The starting design is an antibody Fv modelled against a bacterial HTH crp-type domain-containing protein. Its heavy chain lies mainly against the target's helices and adjoining loops, and its light chain against strands and a nearby loop. Every structure and binding effect described here is a computational prediction, not a measurement.

Target sequence: MSPCQIVYFDANDFRTLIQRSPQLALNMIATMASLLQSLNQKIEDLSLREVTARLCRHLLTRARDEHGEVTDGVRVQLETTKSALAARLGTISETLSRTFKKLQQHGVVAVDRDQVTLLDCDQVQQVAEGDLKL

Starting design: VH: EVQLVESGGGLVQPGGSLRLSCAASGFTVSRPFMSWVRQAPGKGLEWVATIRGYDGKTYYLDSVKGRFTISRDSSKNTLYLQMNSLRAEDTAVYYCAPAKSQEGLYWGQGTLVTVSS VL: DIQMTQSPSSLSASVGDRVTITCKASQNINSLLAWYQQKPGKAPKTLIYLADRLQTGVPSRFSGSGSGTDFTLTISSLQPEDFATYFCLQEYSMPLTFGQGTKVEIK

Binder residues carry the prefix H: (heavy) or L: (light), target residues carry none, and numbering is sequential along each chain. H:R31 rests on Q105 and H106, H:F33 on D120, and H:Y54 on Q123 and L132. L:N30 and L:L32 cover the stretch from T71 to G73, while L:L50 lies over T117 and L119. Salt bridges join H:R52 to D122, H:K100 to D72, and L:D52 to R75.

The first variant combines R to S at position H:52, Y to F at position H:54 and Y to R at position L:92, and its predicted effect on binding is unfavorable. In CDR-H2, serine gives up the D122 salt bridge, while phenylalanine loses tyrosine's hydrogen bond to Q126 and adds packing on H106 and L134. Position L:92 only grazes T71 and D72 with either side chain. The lost salt bridge is a plausible cause, though it is not isolated.

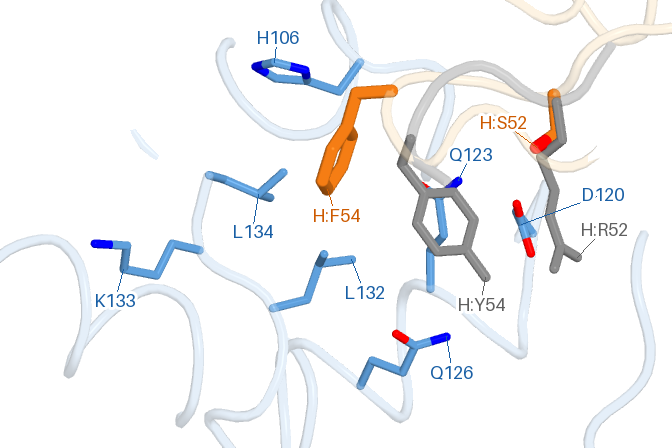
Y to F at position H:54 and R to S at position H:52 near H106, Q123 and Q126, with old side chains gray, new ones orange and target residues blue. Here and below, any dashes link polar atoms that lie close in one sampled model; the text follows the consensus of the predictions, so the two can differ.

In this model, P to L at position H:32 appears to leave the binder far worse at binding the target. This CDR-H1 proline has no lasting target contact, yet the variant cannot be placed reliably on the target. Contacts do not explain the result; the loop may depend on proline's rigidity in this particular sequence context.

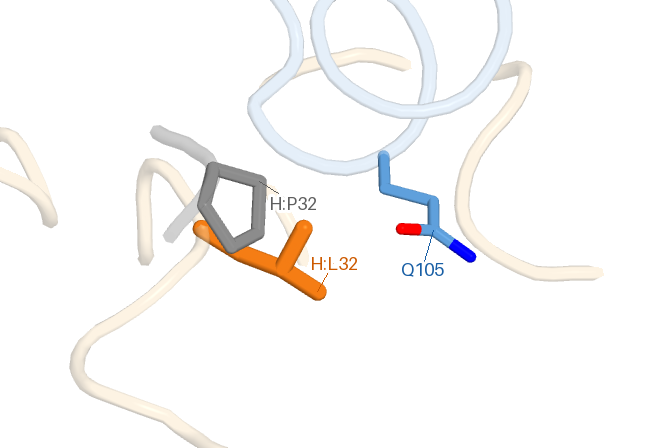
P to L at position H:32, with target Q105.

The binder is next altered by Y to L at position H:54, and its predicted grip tightens. Leucine gives up the Q126 hydrogen bond and settles against H106, L132 and L134, a largely nonpolar patch that probably suits it. H:R52 also gains a salt bridge to D120 and packing on Q123, and H:F33 reaches G107. This variant replaces the starting design as the current lead.

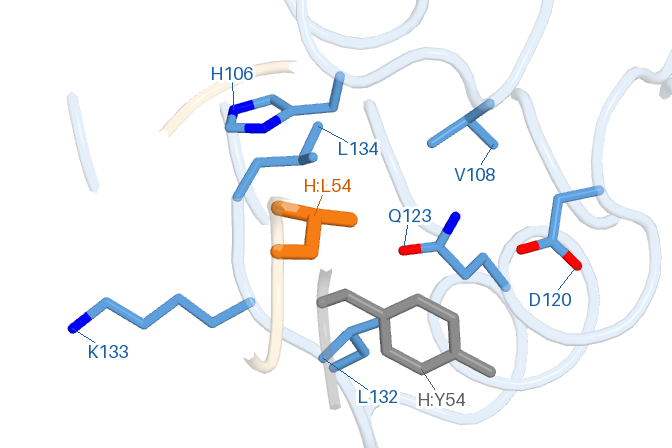
Y to L at position H:54, beside H106, L132 and L134.

Our calculations indicate that S to N at position H:30, L to V at position H:54 and S to A at position L:31 together disfavor complex formation. Position H:30 still has no stable contact, valine meets the same patch as leucine, and L:31 still brushes G73 and R75. H:R31 even gains a hydrogen bond to Q105, so the contacts leave the decline unexplained.

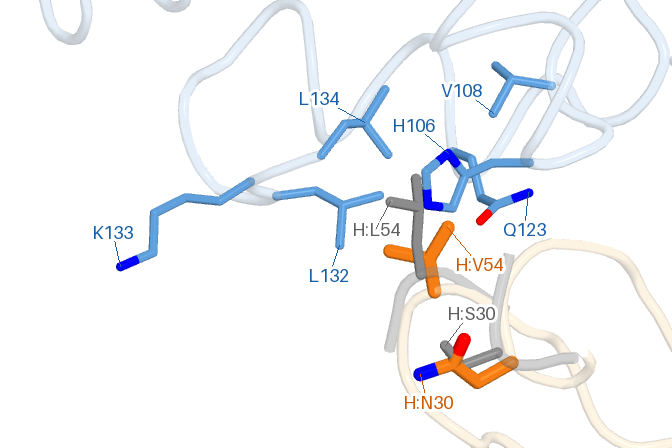
L to V at position H:54 and S to N at position H:30, with H106, L132 and L134.

K to R at position H:100, S to Y at position L:31 and R to K at position L:53 are evaluated together, and the prediction for binding is favorable. In CDR-H3, arginine keeps lysine's salt bridge to D72 and hydrogen bond to the L119 backbone, and now packs against both residues. In CDR-L1, tyrosine turns a marginal contact into packing on R75 and a backbone-to-backbone hydrogen bond with G73. In CDR-L2, lysine retains the Q115 hydrogen bond and adds a salt bridge to D112. Any of these gains may outweigh the packing lost at H:F33, H:R52 and L:Y92. All three mutations pass into the current lead.

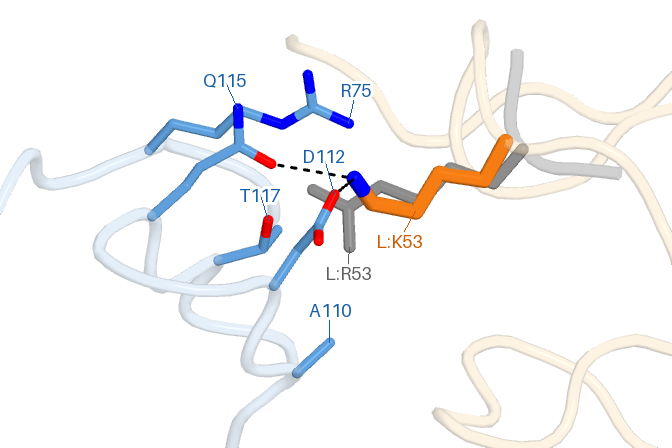
R to K at position L:53, among R75, D112 and Q115.

With R to Y at position H:31, L to F at position H:54 and L to R at position L:32, the modelled binder appears far worse at binding. The replaced residues contact Q105 and H106, the patch around L132, and D72 and G73, respectively. No dependable bound arrangement emerges, so the new contacts are unknown and no single mutation can be blamed.

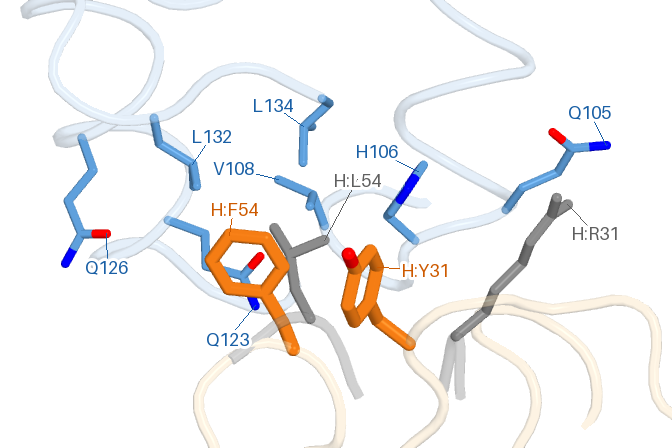
L to F at position H:54 and R to Y at position H:31, with Q105, H106 and L132.

Another variant makes R to Y at position H:31, P to L at position H:32 and L to Y at position H:54, and the computed grip is tightened. H:Y31 keeps the packing on Q105 and H106 without arginine's hydrogen bond, and H:L32 skims Q105 through G107. H:Y54 leaves the nonpolar patch and recovers its Q126 hydrogen bond. Elsewhere, H:Q102 gains packing on L119 and L:L50 on T117, while H:R52 loses its bridge to D120. This becomes the current lead, although it includes a mutation that fared badly alone and reverses one that helped. The effects of CDR-H1 and CDR-H2 residues therefore seem to depend on the surrounding sequence.

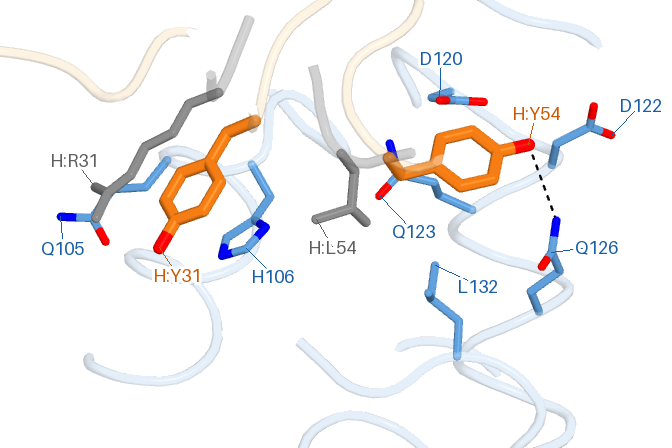
L to Y at position H:54 and R to Y at position H:31, with Q105, H106, Q123 and Q126.

Calculations indicate that D to K at position L:52 strongly disfavors complex formation. The salt bridge to R75 gives way to two neighboring positive charges, and L:L50 loses both its backbone hydrogen bond to R75 and its packing on T117. Losing the charge pair probably unsettles this part of CDR-L2.

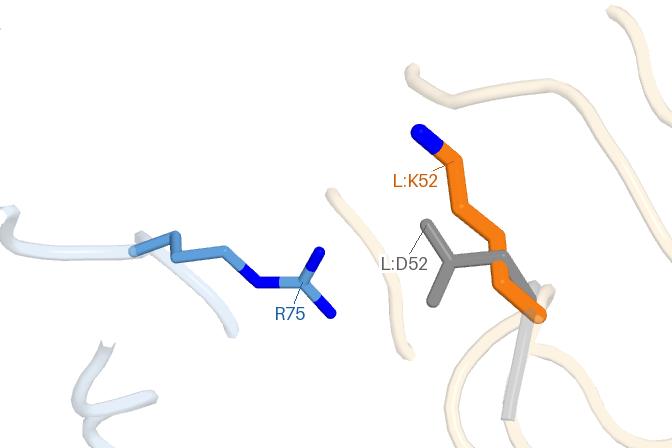
D to K at position L:52, beside target R75.

For L to F at position H:32, L to R at position L:50 and K to M at position L:53, the predicted effect on binding is strongly unfavorable. L:R50 bridges to D112, but leaves L119 and brings positive charge close to R75. Methionine touches D112 and R113 without lysine's salt bridge or Q115 hydrogen bond. H:F32 meets G107, while H:Y31 loses Q105. The disturbed CDR-L2 contacts are a likely contributor.

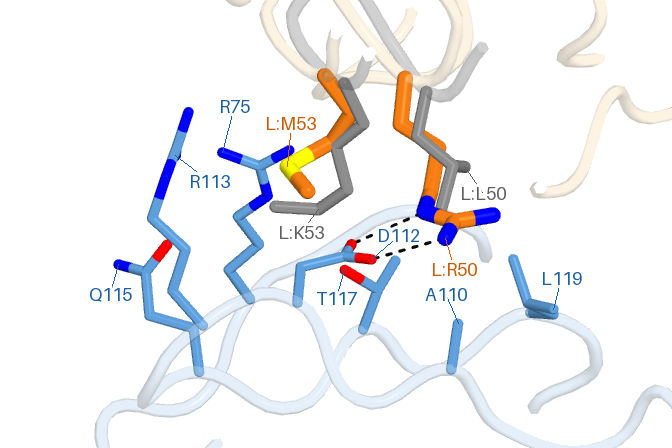
L to R at position L:50 and K to M at position L:53, with R75, D112 and L119.

In the model, Y to S at position H:31, D to S at position L:52 and K to R at position L:53 leave the binder much worse at binding. The small H:S31 retains only H106, L:S52 scarcely reaches R75, and L:R53 lies against D112 without the salt bridge or the Q115 hydrogen bond. Each mutation removes an interaction, so the cost may be shared.

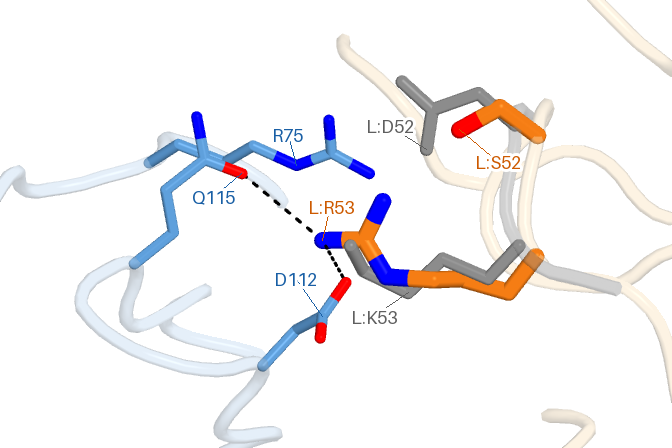
K to R at position L:53 and D to S at position L:52, with R75, D112 and Q115.

The binder is altered by Y to R at position L:31, and its predicted grip loosens. Arginine still lies against R75, as tyrosine does, but now sets like charges side by side. Repulsion is the simplest inference.

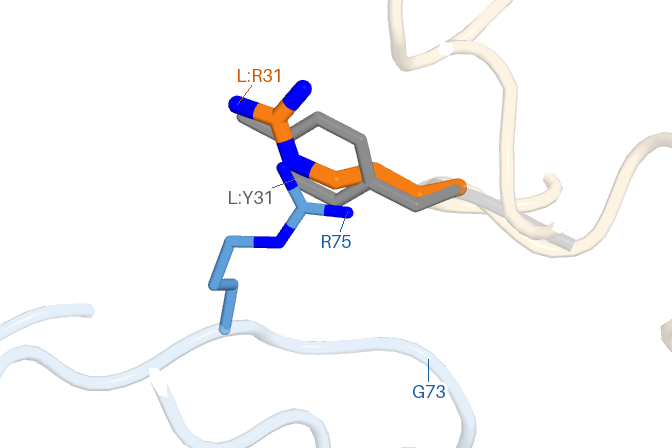
Y to R at position L:31, beside G73 and R75.

By our calculations, F to H at position H:33, N to Y at position L:30 and D to Y at position L:52 greatly disfavor complex formation. Histidine exchanges packing on D120 for a hydrogen bond. L:Y30 trades hydrogen bonds to T71 and the D72 backbone for one to E69 and broader packing. L:Y52 hydrogen-bonds to R75 and D112, but the salt bridge is gone, and L:L50 again loses R75 and T117. The new hydrogen bonds apparently cannot replace the interactions given up.

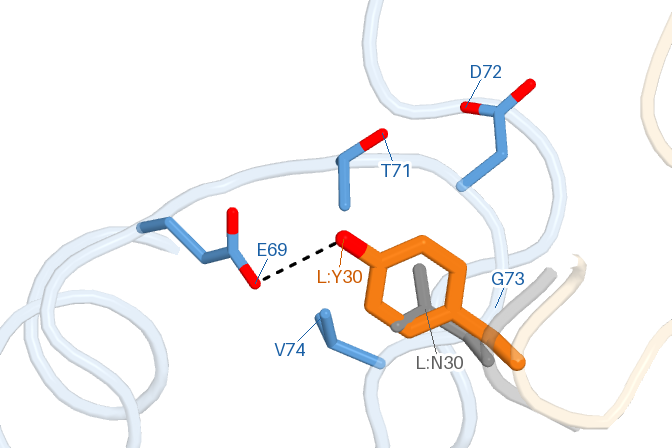
N to Y at position L:30, with E69, T71, D72, G73 and V74.

Y to N at position L:31 is evaluated for its effect on binding, and the computed call is neutral. Asparagine keeps contact with R75 and hydrogen-bonds to the G73 backbone. Elsewhere, H:Q102 shifts from L119 to Q104, H:R100 gains packing on L119, and L:L50 loses T117. An aromatic ring thus seems dispensable here, but the current lead keeps its tyrosine.

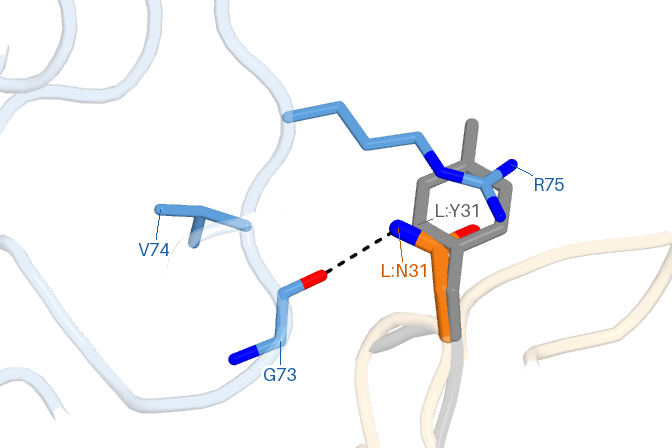
Y to N at position L:31, with G73, V74 and R75.

L to R at position H:32, Y to R at position H:54 and R to G at position H:100 appear to leave the modelled binder far worse at binding. H:R32 hydrogen-bonds to the Q105 backbone, and H:R54 exchanges the Q126 hydrogen bond for salt bridges to D120 and D122. Glycine, lacking a side chain, loses both D72 and L119. That loss may outweigh the new bridges, though it is not tested alone.

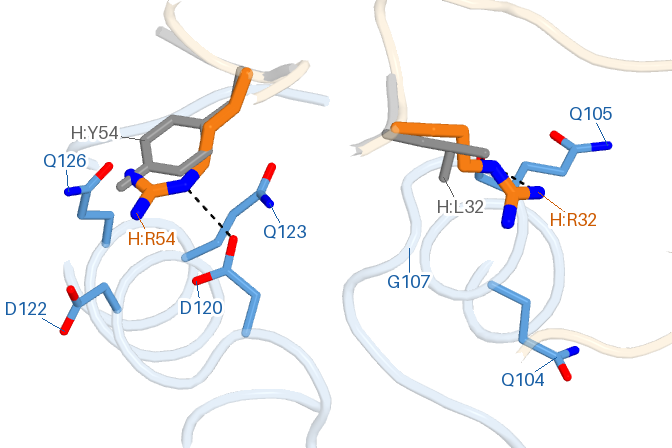
Y to R at position H:54 and L to R at position H:32, with Q105, D120 and D122.

With L to D at position L:50, the predicted grip loosens sharply. The backbone hydrogen bond to R75 survives, but packing on T117 and L119 disappears. Aspartate forms no salt bridge with R75 in return, which suggests that this position needs nonpolar bulk.

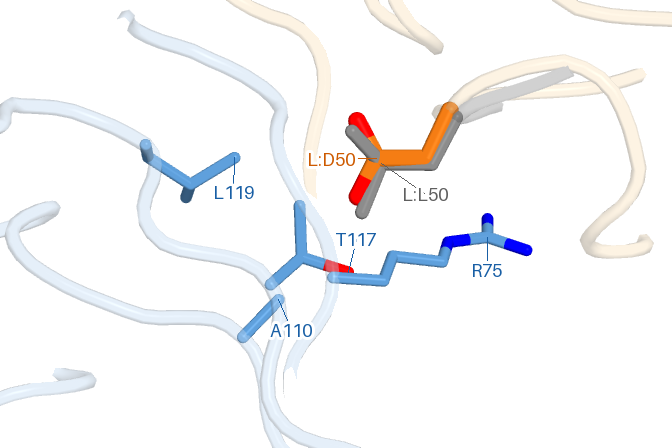
L to D at position L:50, with R75, T117 and L119.

The best design overall is the seventh variant, which has a confidently modelled interface and is predicted to bind far better than the start. It carries R to Y at position H:31, P to L at position H:32, K to R at position H:100, S to Y at position L:31 and R to K at position L:53, with H:54 back at tyrosine.

Final design: VH: EVQLVESGGGLVQPGGSLRLSCAASGFTVSYLFMSWVRQAPGKGLEWVATIRGYDGKTYYLDSVKGRFTISRDSSKNTLYLQMNSLRAEDTAVYYCAPARSQEGLYWGQGTLVTVSS VL: DIQMTQSPSSLSASVGDRVTITCKASQNINYLLAWYQQKPGKAPKTLIYLADKLQTGVPSRFSGSGSGTDFTLTISSLQPEDFATYFCLQEYSMPLTFGQGTKVEIK

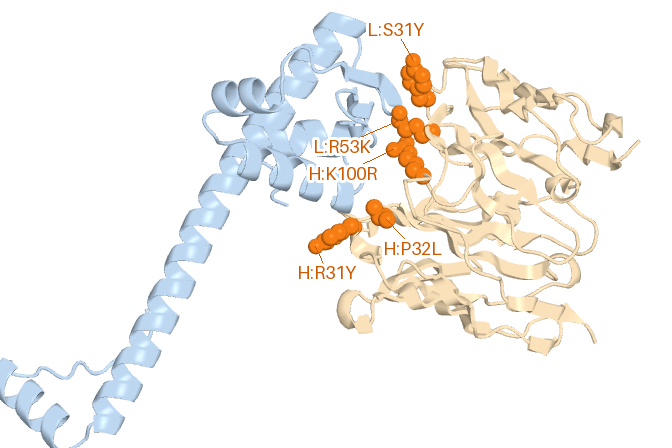
The final complex, with the target pale blue, the binder pale orange and side chains that differ from the start as orange spheres.

The predictions favor a binder that complements the surface around R75. The clearest needs are aspartate at L:52 for the salt bridge and a nonpolar leucine at L:50 over T117 and L119, with an uncharged tyrosine or asparagine at L:31. Combined mutations also support lysine at L:53 facing D112 and Q115, arginine at H:100 spanning D72 and L119, and keeping L:N30, L:L32 and H:F33. Against the helices, they favor H:Y31, H:L32 and H:Y54 as a set, though leucine serves at H:54 in another context. They argue against positive charge at L:31, L:50 or L:52, aspartate at L:50, and trading away the salt bridges to R75 or D72 for new polar contacts elsewhere.